Nanobody design against a Tolumonas DUF2835 family protein

The nanobody covered an exposed strand edge and a neighbouring polar loop on its target, a DUF2835 family protein from Tolumonas, with hydrophobic side chains lying between the two. All structures and binding effects described here came from evaluating computer-built complexes, and none was measured.

Target sequence: MNVFMIYTFRIDISSDDVLKFYQGTLEAISVVSEQGARLQFPFYHLRPFISKIGIKGRFRMVIDTDNRISVIEQIS

Starting nanobody: QVQLVESGGGLVRTGGSLRLSCAASGSIPSDALMKWYRQAPGLQREWIATITSEGLIYYASSVEGRFTGSRENEETVYLYLNNLEPEDTAVYYCEVREPRTGRSYWGQGTQVTVSS

Folding the sequences together gives this model.
């Protein structure tokens, strides 16, 4: 795996907003990374991190040299 | 071979909005990157946004929240330009980049003119 970019960002999405994504009403997430980049990506990348309170935490996204998301992981 | 046609440009007042379209045709790789650039007179071409085949979009800091990209399908992407200012006046270009070969294809561009 060849790394092109690493972004970190916080997510704080209520359970109501998670429901909208789960029901297909909203399909994408927009964040501003700690590196200052504005990112937009499909919600399905965050499905593993859903809890009863929604999605809350700090995440790392690794972009490979083919501009694919190779990893999204919760780091806190 | 890939052909690109940008459209949606025009004359708009400060604070206005436009939707630009990029329609690709031909032998488009399913993993192709689609990118937006702009070029103002006398300046070098400036990267604005990249839209990947899996739907990741990332933006240049210079457009800071005013521009939003979207991908309708493998052949068509949009760039929504909001809260436009005279400094946004430029020819806007779309690029399709083949990841495996590194080959790039460009459209002829669409003119955006923002009046005060």
């Amino acid at each position: 795996m060849n790394v092109f970019m690493i972004y970190t960002f916080r997510i704080d999405i209520s359970s109501d907003d998670v429901l909208k994504f789960y029901q297909g009403t909203l399909e994408a997430i927009s964040v501003v990374s700690e590196q200052g980049a504005r990112l937009q990506f499909p919600f399905y990348h965050l499905r593993p991190f859903i809890s009863k309170i929604g999605i809350k935490g700090r995440f790392r996204m690794v972009i490979d040299t083919d501009n694919r998301i190779s990893v999204i992981e919760q780091i806190s | 071979q890939v052909q690109l046609v940008e459209s949606g440009g025009g004359l708009v007042r400060t604070g206005g909005s436009l939707r630009l379209s990029c329609a690709a045709s031909g032998s488009i790789p399913s993993d192709a990157l689609m990118k937006w650039y702009r070029q103002a007179p006398g300046l070098q071409r400036e990267w604005i946004a990249t839209i990947t085949s899996e739907g990741l979009i990332y933006y240049a800091s210079s457009v800071e929240g005013r521009f939003t990209g979207s991908r309708e399908n493998e052949e068509t992407v949009y760039l929504y330009l909001n809260n436009l200012e005279p400094e946004d006046t430029a020819v806007y270009y779309c690029e399709v980049r083949e990841p495996r070969t590194g080959r790039s294809y460009w459209g002829q561009g669409t003119q955006v003119t923002v009046s005060s």

Residues are numbered sequentially along each chain, without an antibody numbering scheme. At the start, the binder's CDR2 ran along the target strand carrying R38 and Q40, and its L56 rested on target I63 and I69. Binder D31 formed a salt bridge with target R68, while binder L33, T52 and Y58 gathered around target N67. Each round mutated the baseline, meaning the best design up to that point.

Round 1. Put simply, T52→N with Y58→I was predicted to make the binder stick much more tightly, and the pair became the baseline. Both lie in CDR2. N52 kept threonine's contact with target N67 and added a hydrogen bond to its backbone. Y58 had hydrogen-bonded to N67, whereas I58 settled against target Y7 and L39. An amide facing the loop and an aliphatic group facing hydrophobic strand residues both made chemical sense, though their contributions could not be separated.

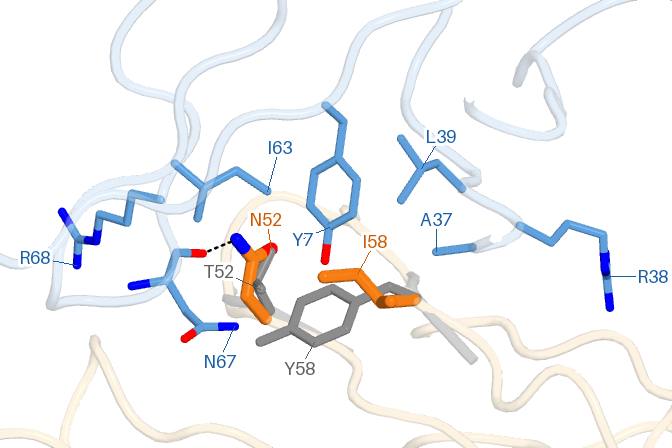
Y58→I and T52→N near target Y7, L39 and N67, with old side chains gray, new ones orange and target residues blue. Dashes in these pictures mark polar contacts in a single prediction; some don't hold up in repeat predictions, and the text doesn't count them.

Round 2. Following E54→Y and Y59→E in CDR2, the binder was expected to bind far less tightly, and the baseline stood. E54 had touched target R68 and hydrogen-bonded to the backbone of I69. Y59 had paired backbones with target R38, lain against its side chain and hydrogen-bonded to Q40. The variant could not be placed reliably, so contacts offered no explanation, although removing an acid beside R68 was a plausible cost.

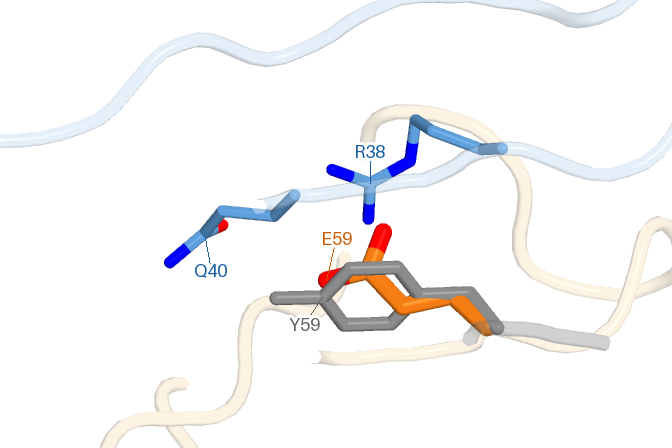
Y59→E beside target R38 and Q40, with the variant laid onto the earlier pose.

Round 3. Against the baseline, S30→T with L33→H in CDR1 sharply lowered predicted affinity, and neither was kept. Position 30 made no lasting target contact with either residue, and H33 leaned on target N67 as leucine had. The contacts did not account for the loss.

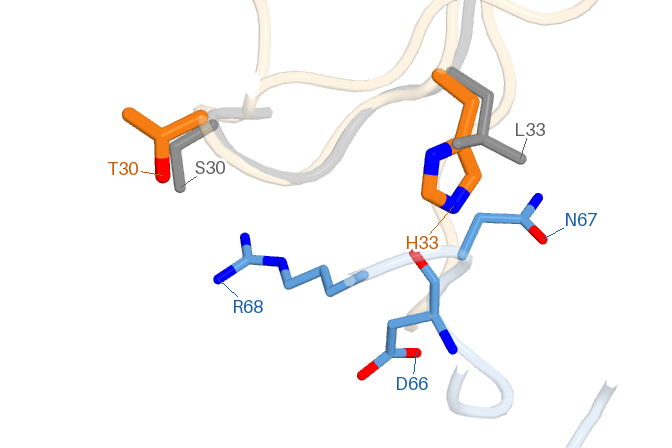
L33→H and S30→T near target D66, N67 and R68.

Round 4. The prediction for Y59→S was improved binding, and it joined the baseline. Serine kept the backbone hydrogen bond with target R38 but gave up tyrosine's side-chain contacts with R38 and Q40. Elsewhere, binder E54 gained a salt bridge with target R68, S61 met target G36, and a hydrogen bond to R38 passed from the backbone of binder F67 to that of G65. Binder N52 and L56 eased away from target N67 and I63, respectively. The backbone pairing seemed to be what mattered at 59, and a small side chain may have let the binder seat better.

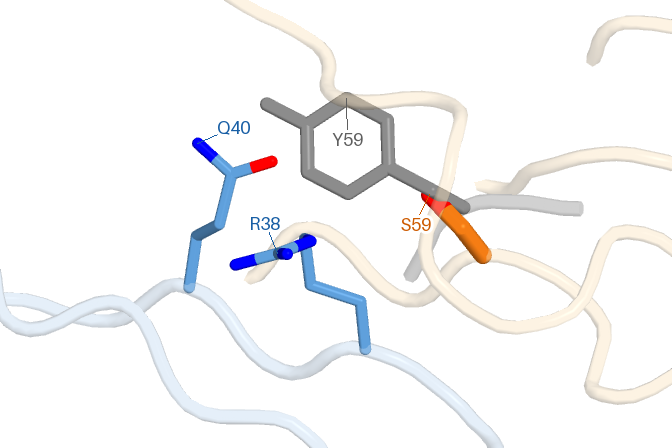
Y59→S beside target R38 and Q40.

Round 5. The variant with I57→T and I58→Y was predicted to bind much worse and was set aside. T57 held the backbone bond with target Q40 but lost isoleucine's packing against it. Y58 touched target Y7 and I63 and regained its hydrogen bond to N67, but left L39. Despite new binder hydrogen bonds to target R38 and G36, the result suggested that aliphatic packing along this strand was worth more than added polar contacts.

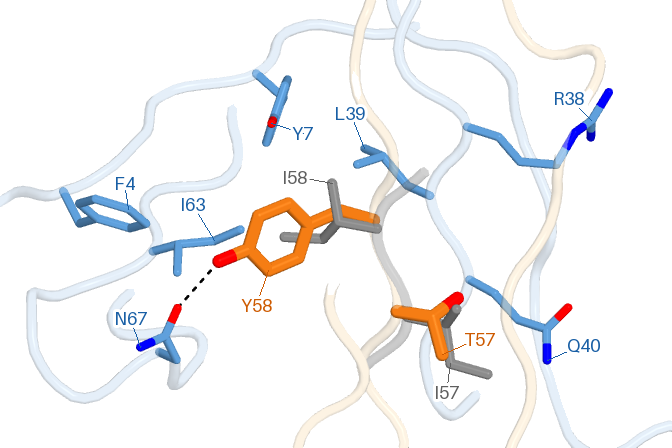
I58→Y and I57→T among target Y7, L39, Q40, I63 and N67.

Round 6. Put simply, M34→F in CDR1 with P99→Y in CDR3 made the modelled binder stick more tightly, and both were carried forward. Neither M34 nor F34 engaged the target consistently. P99 had not either, but Y99 lay against target D66 and R68 and hydrogen-bonded to the D66 backbone. Binder D31 gained a salt bridge with R68, and L56 returned to target I63. Tyrosine's flat ring and hydroxyl suited this polar loop, though an indirect contribution from F34 remained possible.

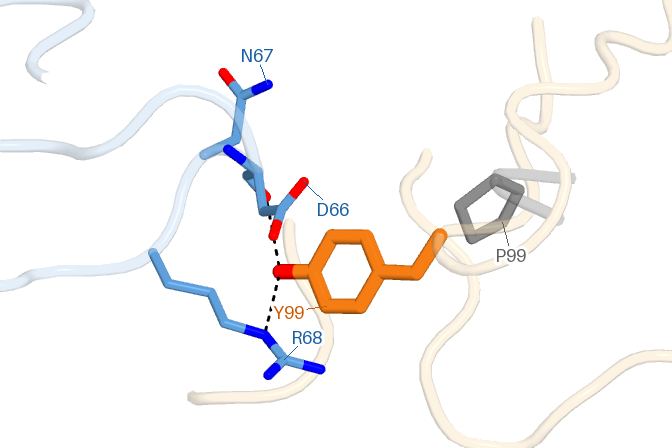
P99→Y beside target D66, N67 and R68.

Round 7. After L33→W and L56→I, the binder was expected to bind far less tightly, so the baseline held. L33 had rested on target N67, and L56 on the hydrophobic cluster of target M61, I63 and I69. No dependable arrangement emerged for the variant. Tryptophan's bulk or isoleucine's branching near the backbone might have interfered, but there were no contacts to judge by.

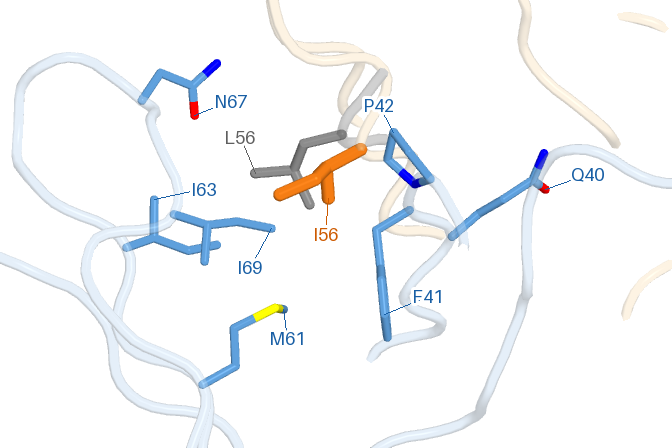
L56→I near target M61, I63 and I69.

Round 8. Relative to the baseline, D31→E with L56→F lowered computed affinity, and the pair was dropped. E31 preserved the salt bridge with target R68. F56 retained target M61, I63 and I69, and also reached F41 and N67. However, binder E54 lost its hold on R68, and L33 slid from target N67 to D66. The larger ring may have bought its extra contacts by displacing its neighbours, although the longer acid could also have contributed.

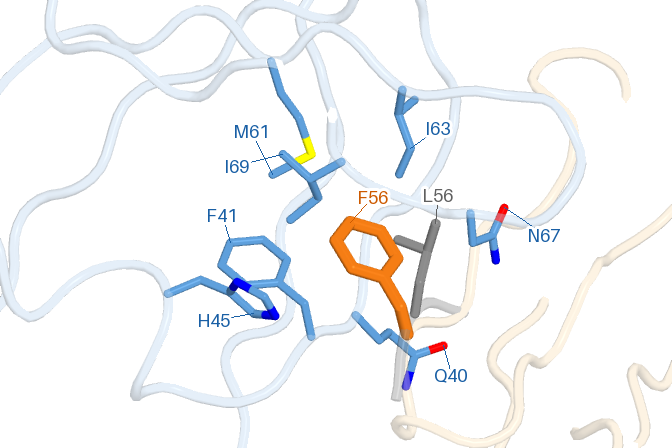
L56→F among target F41, M61, I63, N67 and I69.

Round 9. For N52→S with Y99→W, the prediction was severely impaired binding, and the baseline stayed. N52 and Y99 had hydrogen-bonded to the target backbone at N67 and D66, respectively. The variant's position was too uncertain to read. Serine is shorter than asparagine and tryptophan lacks tyrosine's hydroxyl, so both bonds were plausibly at risk.

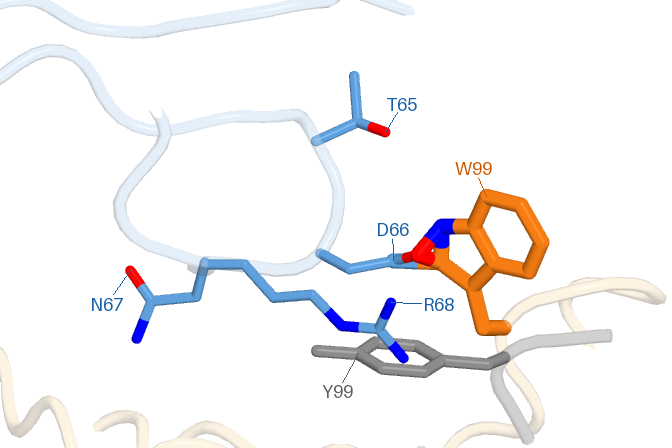
Y99→W near target D66, N67 and R68.

Round 10. The L33→Y and Y99→F variant bound far worse in the prediction and was not adopted. Y33 extended leucine's contact with target N67, hydrogen-bonding to it and touching D66. F99 still met D66 but lost the backbone hydrogen bond and the contact with target R68, and the salt bridge from binder D31 disappeared. This pointed to a role for the Y99 hydroxyl, though crowding by Y33 was also possible.

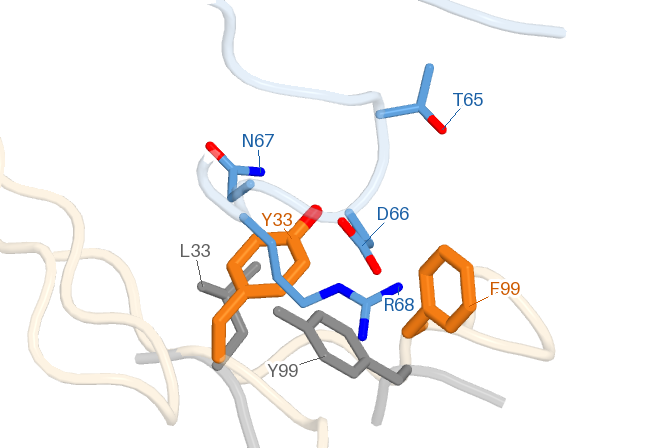
Y99→F and L33→Y near target D66, N67 and R68.

Round 11. In short, N52→T with Y99→L was predicted to make the binder stick much less tightly, leaving the baseline unchanged. T52 only grazed target N67, and L99 scarcely reached D66. Both hydrogen bonds to the loop's backbone were gone, as was binder T50's contact with N67. A new bond from binder E54 to the backbone of target I69 evidently did not make up for the looser grip.

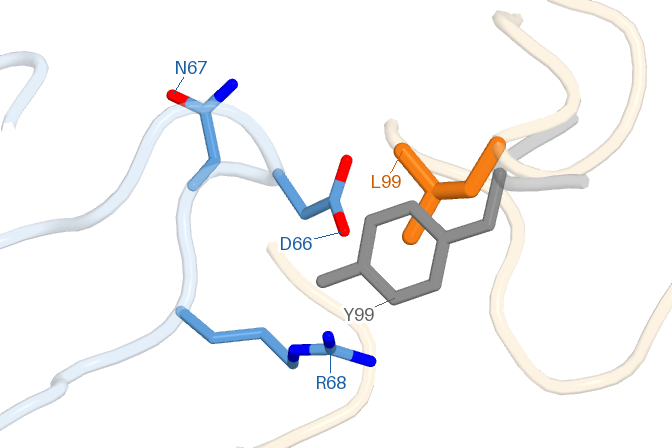
Y99→L near target D66, N67 and R68.

Round 12. Following G55→I and I57→V, the binder was expected to bind far less tightly, and both were discarded. G55 had only brushed target Q40, F41 and P42, whereas I55 lay against I63, N67 and I69 in a shifted pose. V57 moved to target L39, and the backbone pairing with Q40 passed from binder position 57 to L56. Binder L56 left target I63, and E54 left R68. CDR2 appeared to have slipped along the strand, perhaps because the glycine site could not hold a large side chain.

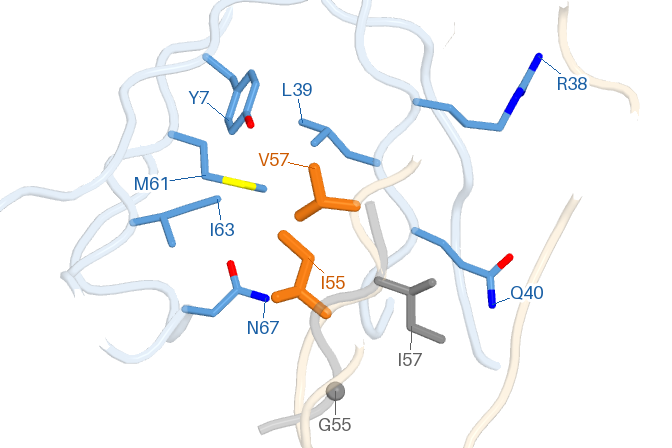
G55→I and I57→V near target L39, Q40, I63 and N67, with the old binder laid onto the new pose.

Round 13. Compared with the baseline, L56→I alone lowered predicted affinity and was not kept. Isoleucine stayed on target I69 but traded M61 and I63 for N67 and R68. Binder I58 picked up target I63, while D31 lost its salt bridge. Because the two isomers are similarly hydrophobic, shape was the likely cause: leucine branches farther from the backbone and seemed to reach the cluster better. The milder loss than in round 7 suggested that L33→W had added harm there.

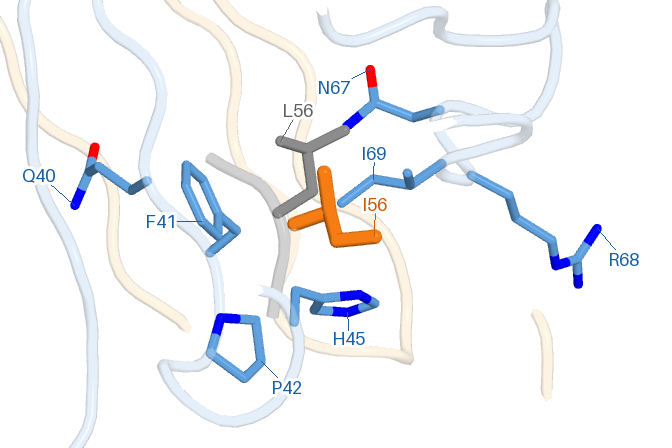
L56→I beside target N67, R68 and I69.

Round 14. The computed result for L56→Q with Y99→E was greatly impaired binding, and the baseline remained. The variant found no credible placement, so any reason was conjecture. Glutamine would have brought a polar amide to target M61, I63 and I69, and glutamate would have replaced the ring on target D66 and R68 with a charge liable to repel D66.

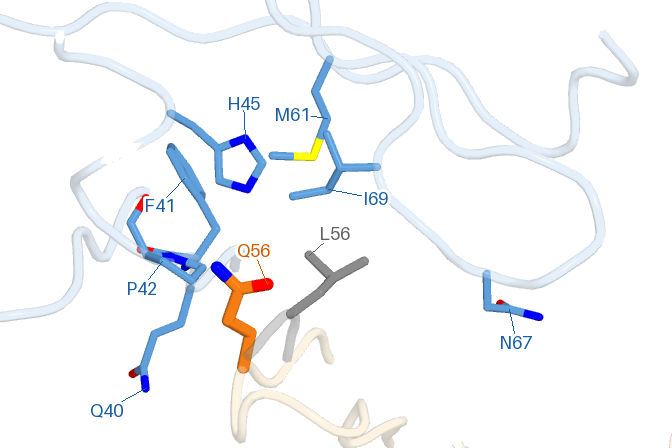
L56→Q near target M61 and I69, with the variant laid onto the earlier pose.

Round 15. The variant carrying L33→Y and S59→Y was predicted to bind much worse and was left behind. Y33 touched target N67 as leucine had. Y59 kept the backbone pairing and recovered its side-chain contacts with target R38 and Q40, but binder E54 lost its salt bridge and S61 left target G36. This largely reversed round 4, supporting a small residue at 59, though Y33 may have shared the blame.

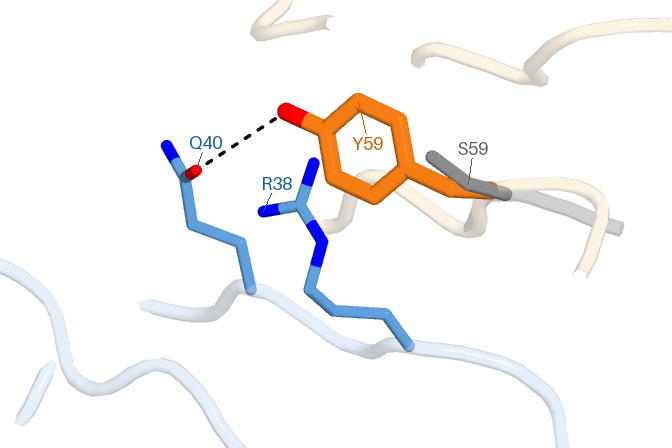
S59→Y beside target R38 and Q40.

Round 16. Put simply, E54→D with G55→S made the modelled binder stick far less tightly, and the baseline was retained. D54 hydrogen-bonded to the backbone of target I69 instead of pairing with R68, and S55 came against target P42. Binder D31 also lost its salt bridge, for which wider contacts by Y99 did not compensate. Aspartate may have been too short for R68, or replacing glycine may have strained the turn.

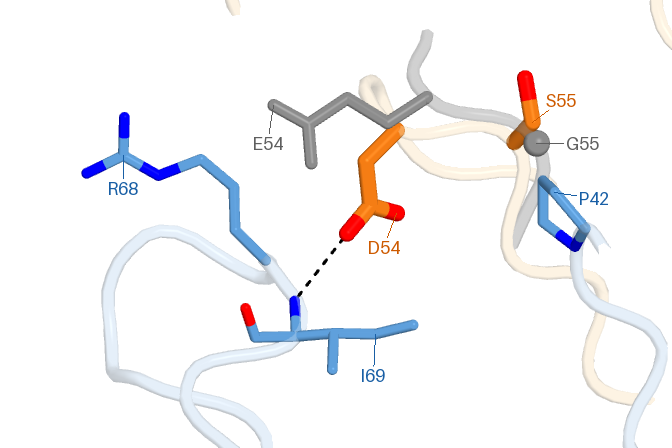
E54→D and G55→S near target P42, R68 and I69.

Round 17. With K35→H and E54→W, the binder was expected to bind far less tightly, so neither was taken forward. K35 in CDR1 had made only glancing contact with target N67, while E54 had been salt-bridged to R68. The variant had no trustworthy bound geometry. As in round 2, an aromatic residue had replaced that acid, but the second mutation again prevented a firm attribution.

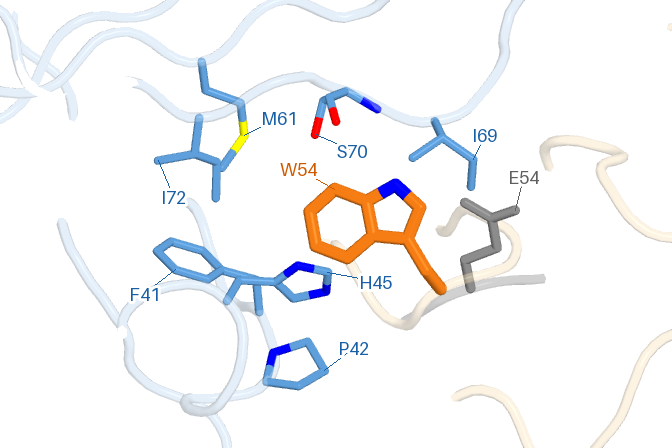
E54→W near target P42, H45 and I69.

Round 18. Against the baseline, L56→Y with I57→L steeply lowered predicted affinity, and the pair was rejected. The pose shifted, with Y56 leaving target M61 and I63 for F41, P42 and H45 and hydrogen-bonding to Y44 and H45. L57 kept the pairing with target Q40 and also touched R38. Binder D31 and E54 lost contacts with target R68. As with phenylalanine, a ring at 56 seemed to gain contacts at the expense of the surrounding fit.

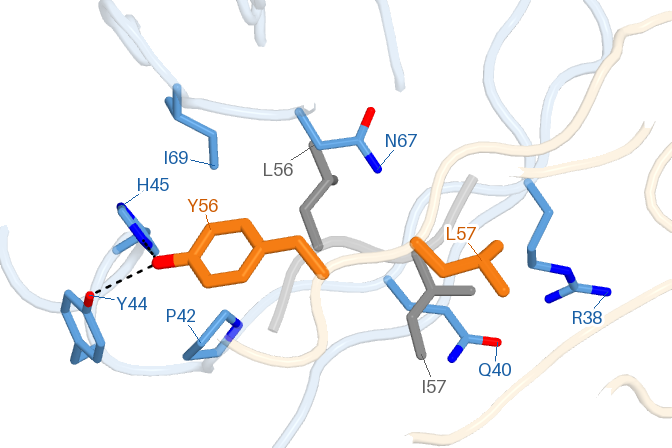
L56→Y and I57→L near target R38, Q40, Y44 and H45.

Round 19. The prediction for I57→T with Y99→P was heavily impaired binding, and the baseline was unchanged. T57 kept both the backbone bond and the packing with target Q40, while P99 gave up all of tyrosine's contacts with target D66 and R68. That loss was the most visible explanation, although T57 had also featured in the decline of round 5.

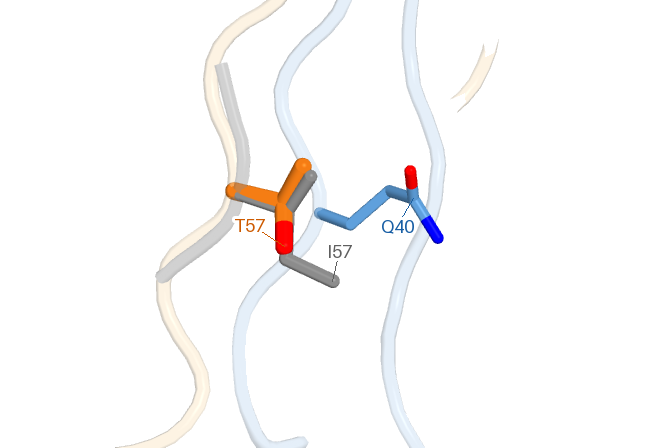
I57→T beside target Q40.

The best design overall came from round 6 and carried M34→F, T52→N, Y58→I, Y59→S and P99→Y. It was predicted to bind far better than the starting nanobody, with a confidently modelled interface.

Final nanobody: QVQLVESGGGLVRTGGSLRLSCAASGSIPSDALFKWYRQAPGLQREWIATINSEGLIISASSVEGRFTGSRENEETVYLYLNNLEPEDTAVYYCEVREYRTGRSYWGQGTQVTVSS

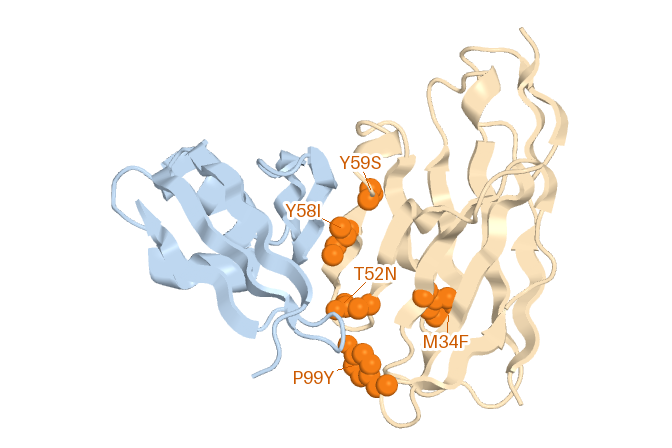
The final complex, with the target pale blue, the binder pale orange and the side chains that differ from the start as orange spheres.

Along the target's strand edge, the predictions favored backbone pairing from binder positions 57 and 59 to target Q40 and R38, with isoleucine at 57 and a small serine at 59. For the hydrophobic surface they favored aliphatic side chains: binder L56 on target M61, I63 and I69, and binder I58 on target Y7 and L39. At the polar loop they favored binder N52 and Y99 hydrogen-bonding to the backbone of target N67 and D66, binder L33 resting on N67, and the acids D31 and E54 pairing with target R68.

The predictions argued against aromatic residues at binder positions 33, 54, 56 and 58, isoleucine at 56, and replacing G55 or Y99. Only Y59→S and L56→I were tested alone, so the other preferences were less certain. Extra contacts generally failed to improve predicted binding when they came with a shifted CDR2 or a lost salt bridge to target R68.